Mutations in a minibinder against a bacterial thioesterase domain

The target is a bacterial thioesterase domain-containing protein.

Target sequence: MIGNEPAGLGDTLGFVRIVTMEPGRASLEYRCGLHMCHSGGIAQGGFVAGWIDAAMAHAVIAKVGTDTVPMSLELKISYFAPTIPGLVIAEGWIENGGGRTLFAEGRLLDTNGKVLAKGTSTIRLLETKRVEQMTAS

Starting binder: SDDEGLTKEQKLEKFRIGYNLLSDKLRKIRHYHNRGDDKGFDKTVDELKAKYKKAGLSKKMIDKVVRKFFIMMGESPKAKQKVLKRLNQ

In silico complex, binder last:
């Protein structure tokens, strides 16, 4: 029972499982619930963005490891079709970049493989120790 | 156990399998920790240990799975460290 405790980020976004994970590419399964929707059944764009952003971040982590934190500097989402309640797949991959700046792309698919949205991100790599220092104050 | 002979892709596949296998138990562990339910916490950690041993996952892989779970769920550093400590017992 989780009723009196704030839900974690993964639960809030409806995370189900990691579908694929390889260096520079990842896909995640999410459940779009009614609590994410406005207008009686269409997911708010922020959840769509959150799913695609997470997939791109996982693609980066799969390549560079957990000693770094991928920080999105820019996130752009193009919405092609509405997302409705049910399962969706968010895919992310590294398109280009090196050193501490990576350019990732991603997309959201329904269970039939229809592309519902796409995204791009400029991602800065920070050391996990440095990020923990910034949040410890 | 020893993962040194595995490619990066093989390690990521084992991580994916382990994360998907254990995530529900880890959700319960986080829940019990946040409620202060030590009995539920300890019991669920014991169930987690049995499950990953039955699946043949190494302690090193389980460490990565646990750490990633708490990052994805929005950090609970005390719960993470308590779980990691208990898994070494």
């Amino acid at each position: 029972m989780i009723g009196n405790e704030p839900a974690g980020l993964g639960d809030t976004l409806g995370f189900v499982r990691i579908v694929t994970m390889e260096p520079g590419r990842a896909s995640l399964e999410y459940r779009c619930g009614l609590h994410m929707c406005h207008s009686g059944g269409i997911a708010q764009g922020g959840f769509v963005a959150g799913w695609i952003d997470a997939a791109m971040a996982h693609a980066v982590i799969a390549k560079v490891g957990t000693d770094t934190v991928p920080m999105s500097l820019e996130l752009k989402i193009s919405y092609f079709a509405p997302t409705i309640p049910g399962l969706v797949i968010a895919e992310g991959w590294i398109e280009n970049g090196g050193g501490r700046t990576l350019f990732a792309e991603g997309r959201l698919l329904d269970t039939n493989g229809k592309v519902l949205a796409k995204g791009t991100s400029t991602i800065r790599l920070l050391e996990t120790k440095r990020v923990e220092q910034m949040t410890a104050s | 156990s020893d993962d040194e002979g595995l490619t990066k892709e093989q390690k990521l596949e084992k991580f994916r399998i382990g994360y998907n296998l254990l995530s529900d138990k880890l959700r319960k562990i986080r829940h019990y920790h946040n409620r202060g339910d030590d009995k539920g916490f300890d019991k669920t950690v014991d169930e987690l240990k049995a499950k990953y041993k039955k699946a043949g996952l190494s302690k090193k892989m389980i460490d990565k799975v646990v750490r990633k779970f708490f990052i994805m769920m929005g950090e609970s550093p005390k719960a993470k460290q308590k779980v990691l400590k208990r898994l070494n017992q």

All structures and binding effects described here are computational predictions, and none has been measured.

With histidine 31 to phenylalanine and asparagine 34 to valine, the binder is predicted to bind less tightly than the starting design, which remains the baseline. Both polar residues in helix 1 grazed the target's Glu5. Phe31 instead meets target Ala7, and Val34 finds no lasting partner. The pose shifts, and binder Met73 loses its backbone hydrogen bond to target Leu9. Hydrophobic groups may be poor neighbours for Glu5.

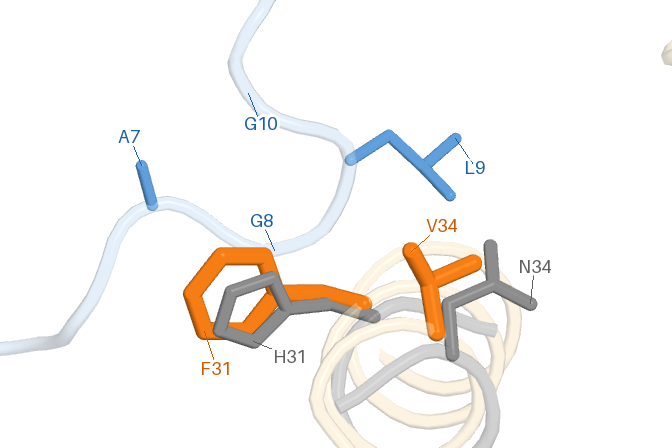
Histidine 31 to phenylalanine and asparagine 34 to valine near target Ala7 to Gly10, with the old binder overlaid on the new pose, old side chains gray, new ones orange and target residues blue. Here and below, any dashes link polar atoms that lie close in one sampled model; the description keeps to bonds found in a majority of the models.

After glutamate 9 to arginine and leucine 12 to phenylalanine, predicted affinity falls far below the baseline. In helix 1, Glu9 rested on target Pro23, and Leu12 sat among target Met21, Glu22, Pro23 and Ala62. The mutant has no reliable pose, so its contacts cannot be read. Crowding by the ring and the charge reversal are both possible causes.

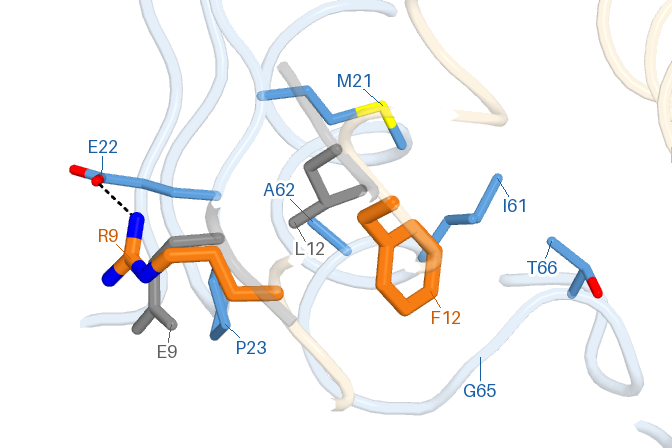
Glutamate 9 to arginine and leucine 12 to phenylalanine, with target Met21, Glu22, Pro23 and Ala62.

Together, arginine 35 to asparagine and lysine 68 to methionine improve predicted binding, and this mutant becomes the baseline. Position 35 has no consistent target contact in either form. In helix 3, Met68 gives up the lysine's hydrogen bond to target His58 but lies against both His58 and Ile61. An uncharged chain plausibly suits this partly hydrophobic surface, although the two mutations are not separated.

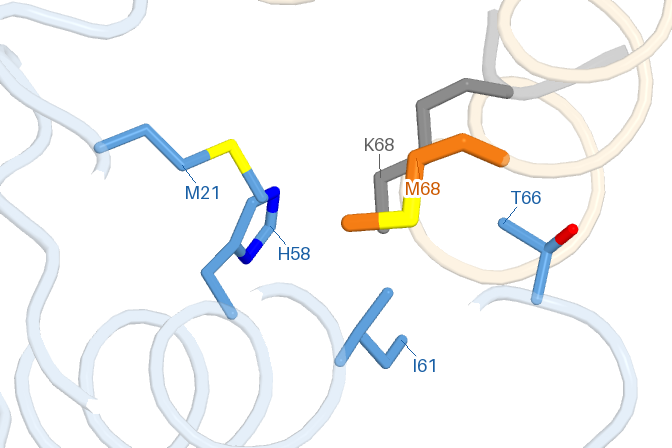
Lysine 68 to methionine, with target Met21, His58, Ile61 and Thr66.

The mutant with lysine 8 to glutamine and leucine 12 to valine has predicted binding on par with the baseline, which stays. In helix 1, Gln8 keeps the contact with target Pro23 and the hydrogen bond to the Lys63 backbone, and adds one to the Ala62 backbone. Val12 retains all the leucine's partners, suggesting that a smaller branched side chain can serve here.

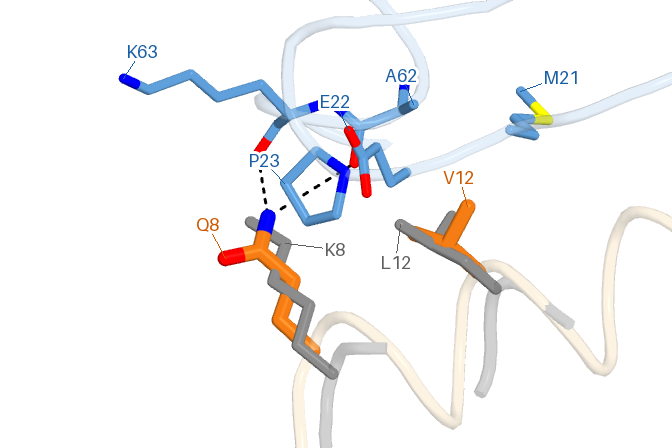
Lysine 8 to glutamine and leucine 12 to valine, with target Met21 to Pro23, Ala62 and Lys63.

For leucine 12 to methionine with phenylalanine 15 to tyrosine, the prediction is a decline from the baseline, and neither is kept. Met12 still reaches target Met21 and Ala62 but loses Glu22 and Pro23. Tyr15, in helix 1, contacts target Met21 as the phenylalanine did, with no hydrogen bond for its hydroxyl. A looser fit at 12 or an unsatisfied polar group at 15 could be responsible.

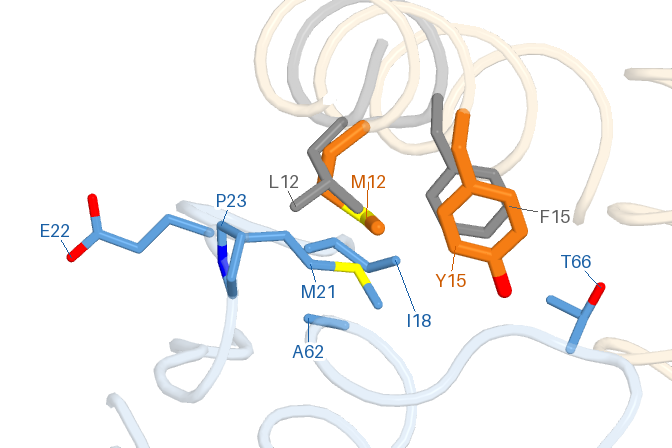
Leucine 12 to methionine and phenylalanine 15 to tyrosine, with target Met21 to Pro23 and Ala62.

Combining glutamate 9 to aspartate with lysine 80 to arginine hurts predicted binding, so the baseline holds. The shorter Asp9 only brushes target Glu22 and Pro23, where the glutamate rested on Pro23. In helix 4, Arg80 preserves the salt bridge to target Glu132 and also leans against that residue. Both charges are conserved, and these small contact changes do not clearly explain the loss.

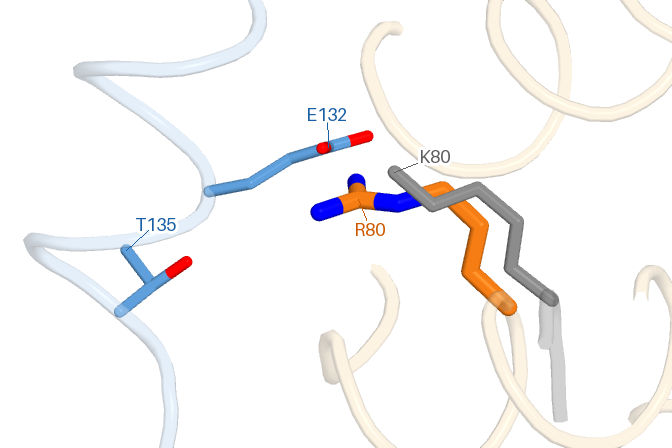
Lysine 80 to arginine, with target Glu132 and Thr135.

With leucine 12 to methionine and arginine 16 to glutamate, the binder is expected to bind far less tightly than the baseline, which stands. Met12 keeps the leucine's partners this time. In helix 1, Glu16 escapes the like-charge pairing with target Arg17, but leaves Ile18 for Met21, hydrogen bonding to its backbone. Binder Lys8 loses its hydrogen bond to target Lys63, and binder Glu9 comes off Pro23. An acid near target Glu22 may unsettle this end of the helix, though Met12 could contribute.

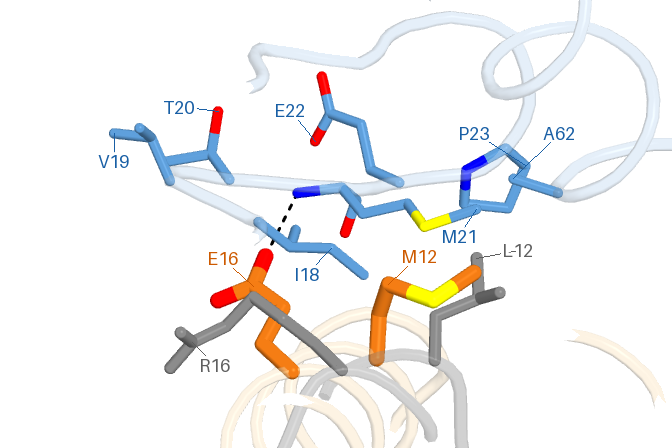
Leucine 12 to methionine and arginine 16 to glutamate, with target Ile18 to Pro23 and Ala62.

Following arginine 16 to lysine and arginine 27 to methionine, predicted affinity is maintained, and the baseline is unchanged. Lys16 keeps the positive charge and the contacts with target Ile18 and Thr20, adding a hydrogen bond to the Val19 backbone. Further along helix 1, Met27 lies against target Asp11 and Phe15 without the arginine's salt bridge or hydrogen bond. A new salt bridge from binder Arg67 to target Glu132 may help compensate.

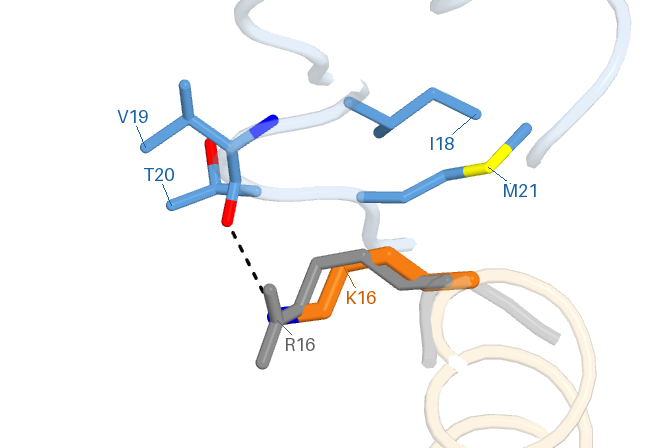
Arginine 16 to lysine, with target Ile18 to Met21.

Lysine 8 to leucine and methionine 73 to glutamine jointly strengthen predicted binding, and both enter the baseline. Leu8 stays on target Pro23 but gives up Lys63. In helix 3, Gln73 reproduces the methionine's contacts with target Gly10 and Phe15 and its backbone hydrogen bonds to Leu9 and Gly10. No new contact accounts for the gain, though removing a positive charge beside target Lys63 might contribute.

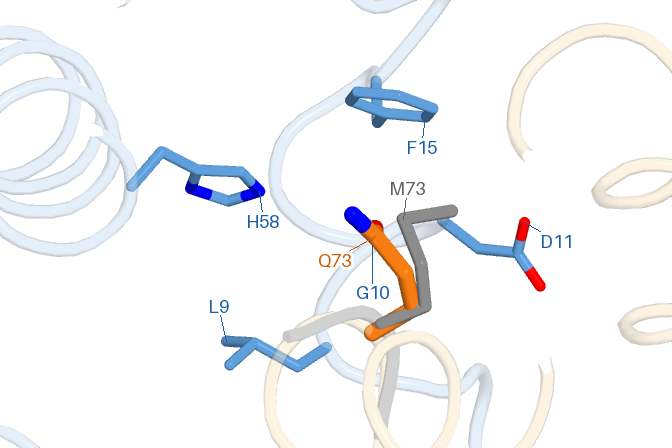
Methionine 73 to glutamine, with target Leu9, Gly10 and Phe15.

The mutant carrying glutamate 9 to alanine and arginine 16 to glutamine is predicted to bind far more weakly than the baseline and is dropped. Ala9 no longer reaches target Pro23, and binder Met72 loses target Ile61. Gln16 keeps target Ile18 and Thr20 and hydrogen bonds to the Val19 and Met21 backbones. As with the Glu16 mutant, a large loss accompanies both removal of the positive charge at 16 and loss of position 9's contact, so either may matter.

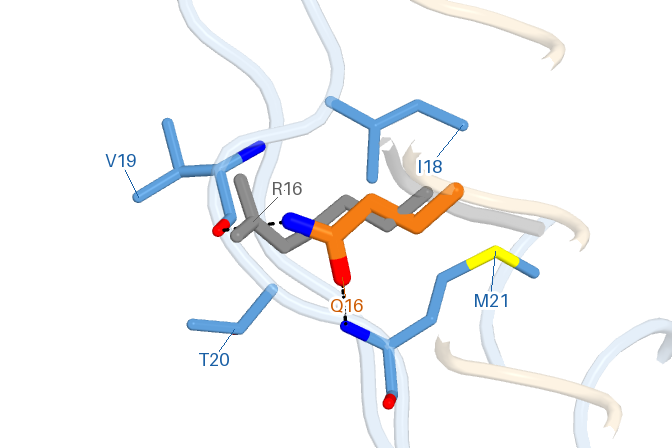
Arginine 16 to glutamine, with target Ile18 to Met21.

For glutamate 9 to aspartate with methionine 68 to isoleucine, the prediction shows no real departure from the baseline, which is retained. Asp9 again only skims target Glu22 and Pro23. Ile68 loses target His58 but keeps Ile61 and Thr66, consistent with a general preference for hydrophobic residues there. Aspartate is tolerated in this pairing, so its earlier decline may owe something to Arg80.

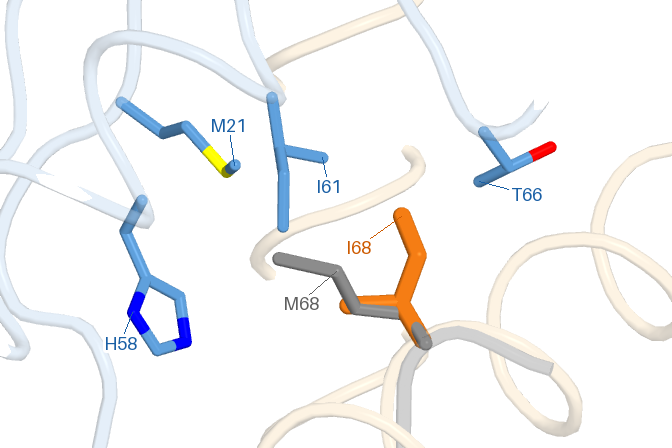
Methionine 68 to isoleucine, with target His58, Ile61 and Thr66.

Pairing leucine 8 to isoleucine with asparagine 35 to glutamine neither helps nor hurts predicted binding, and neither is adopted. Ile8 sits on target Pro23 as the leucine did, and position 35 still has no regular partner. Both swaps preserve the side chain's chemistry, which fits the unchanged contacts.

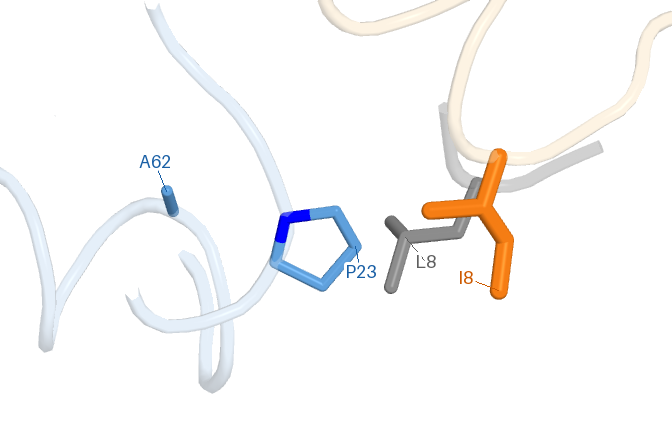
Leucine 8 to isoleucine, with target Pro23 and Ala62.

With leucine 8 to methionine and methionine 68 to phenylalanine, the modelled binder holds the target about as tightly as the baseline, which stays. Met8 adds target Lys63 to its Pro23 contact. Phe68 keeps target His58, Ile61 and Thr66 and extends to Met21. Both sites seem to accept varied hydrophobic shapes without rewarding the extra reach.

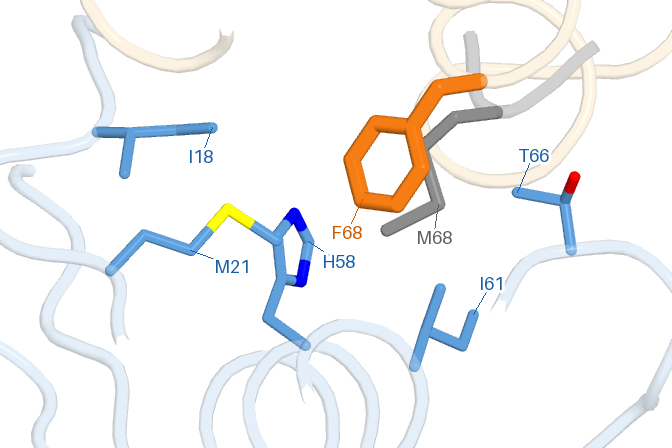
Methionine 68 to phenylalanine, with target Met21, His58, Ile61 and Thr66.

After methionine 61 to glutamine and glutamine 73 to asparagine, predicted affinity decreases from the baseline, and both are discarded. Position 61, in helix 3, has no stable target contact before or after. Asn73 still hydrogen bonds to the backbone of target Leu9 and Gly10 but no longer nestles against Gly10 and Phe15. Binder Met72 also trades target Ile61 for Ala54. Asparagine may be too short to cover this patch.

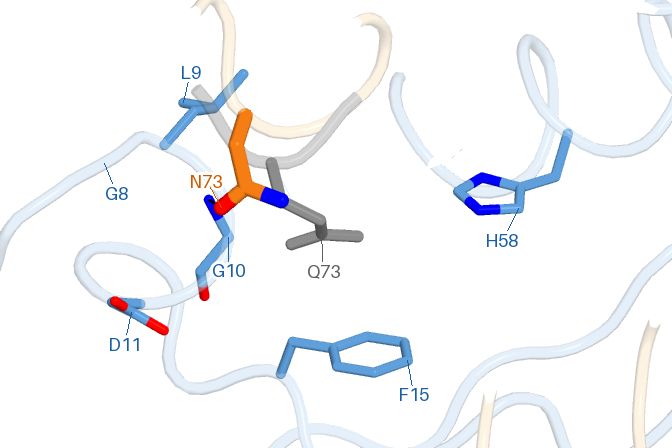
Glutamine 73 to asparagine, with target Leu9, Gly10 and Phe15.

Serine 23 to asparagine and leucine 26 to arginine greatly improve predicted binding, giving a new baseline. In helix 1, Ser23 only grazed target Phe15, and Leu26 had no lasting partner. Asn23 now lies against that ring and hydrogen bonds to the target's Val16 backbone, while Arg26 meets target Gly10 and forms a salt bridge with Asp11. Binder Tyr19 gains a hydrogen bond to target His58, though binder Met68 loses His58 and Gln73 no longer presses on Gly10. Both longer polar side chains find complementary partners, so either or both may drive the gain.

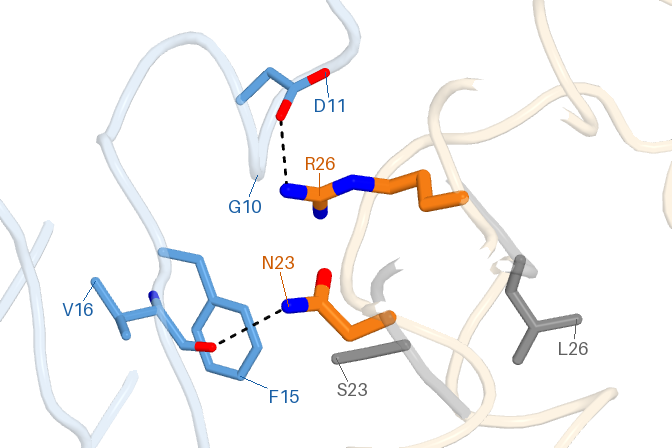
Serine 23 to asparagine and leucine 26 to arginine, with target Gly10, Asp11, Phe15 and Val16.

The mutant with lysine 28 to isoleucine and proline 77 to asparagine is level with the baseline in predicted binding and is not carried forward. In helix 1, Ile28 loses the lysine's faint contact with target Ile2. In helix 4, Asn77 just reaches target Thr135 and Ala136, where the proline had no steady partner. Both positions appear too peripheral to matter much.

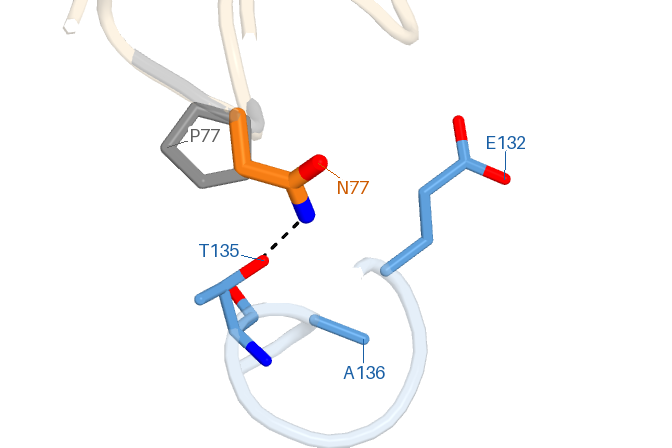
Proline 77 to asparagine, with target Glu132, Thr135 and Ala136.

For lysine 64 to alanine with glutamine 73 to methionine, predicted binding matches the baseline, which is kept. In helix 3, Ala64 still touches target Thr66, suggesting that the lysine's charge is dispensable. Met73 keeps target Phe15 and the backbone hydrogen bond to Leu9 but loses the one to Gly10. Methionine and glutamine are similar in length, which may matter more here than polarity.

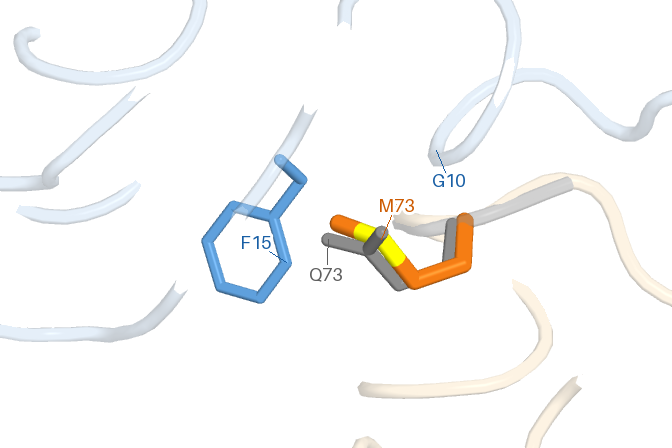
Glutamine 73 to methionine, with target Gly10 and Phe15.

The best design overall carries lysine 8 to leucine, serine 23 to asparagine, leucine 26 to arginine, arginine 35 to asparagine, lysine 68 to methionine and methionine 73 to glutamine. It is predicted to bind far better than the start, with a confidently modelled interface.

Final binder: SDDEGLTLEQKLEKFRIGYNLLNDKRRKIRHYHNNGDDKGFDKTVDELKAKYKKAGLSKKMIDKVVRMFFIMQGESPKAKQKVLKRLNQ

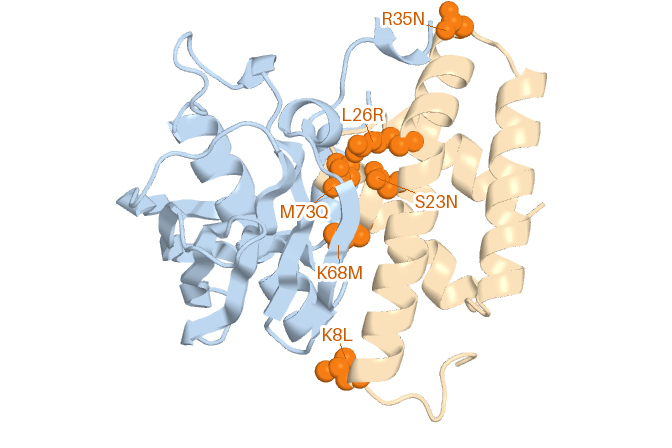
The final complex, with the target pale blue, the binder pale orange and side chains that differ from the start as orange spheres.

The predictions favor a binder that lays helices 1 and 3 against this target, with the caution that every mutation was tested as part of a pair. Around target Met21 to Pro23, they favor a hydrophobic residue at binder position 8, an acid at 9, leucine or valine at 12, phenylalanine at 15 and a positive charge at 16, despite nearby target Arg17. The largest gain comes with Asn23 reaching the target's Val16 backbone and Arg26 pairing with target Asp11, which binder Arg27 and Arg30 also engage. Binder Tyr19 and Asn20 hydrogen bond to target His58 and the Ile18 backbone, and polar residues at 31, 34 and 35 do so to target Glu5.

In helix 3, the predictions favor a hydrophobic residue at 68 beside target Ile61 and Thr66, and glutamine or methionine at 73 against target Phe15. Binder Met72 covers target His58, Ile61 and Pro70, while binder Arg67 and Lys80 pair with target Glu132. They argue against arginine or alanine at 9, phenylalanine or methionine at 12, tyrosine at 15, loss of the positive charge at 16, hydrophobic residues at both 31 and 34, asparagine at 73 and possibly arginine at 80.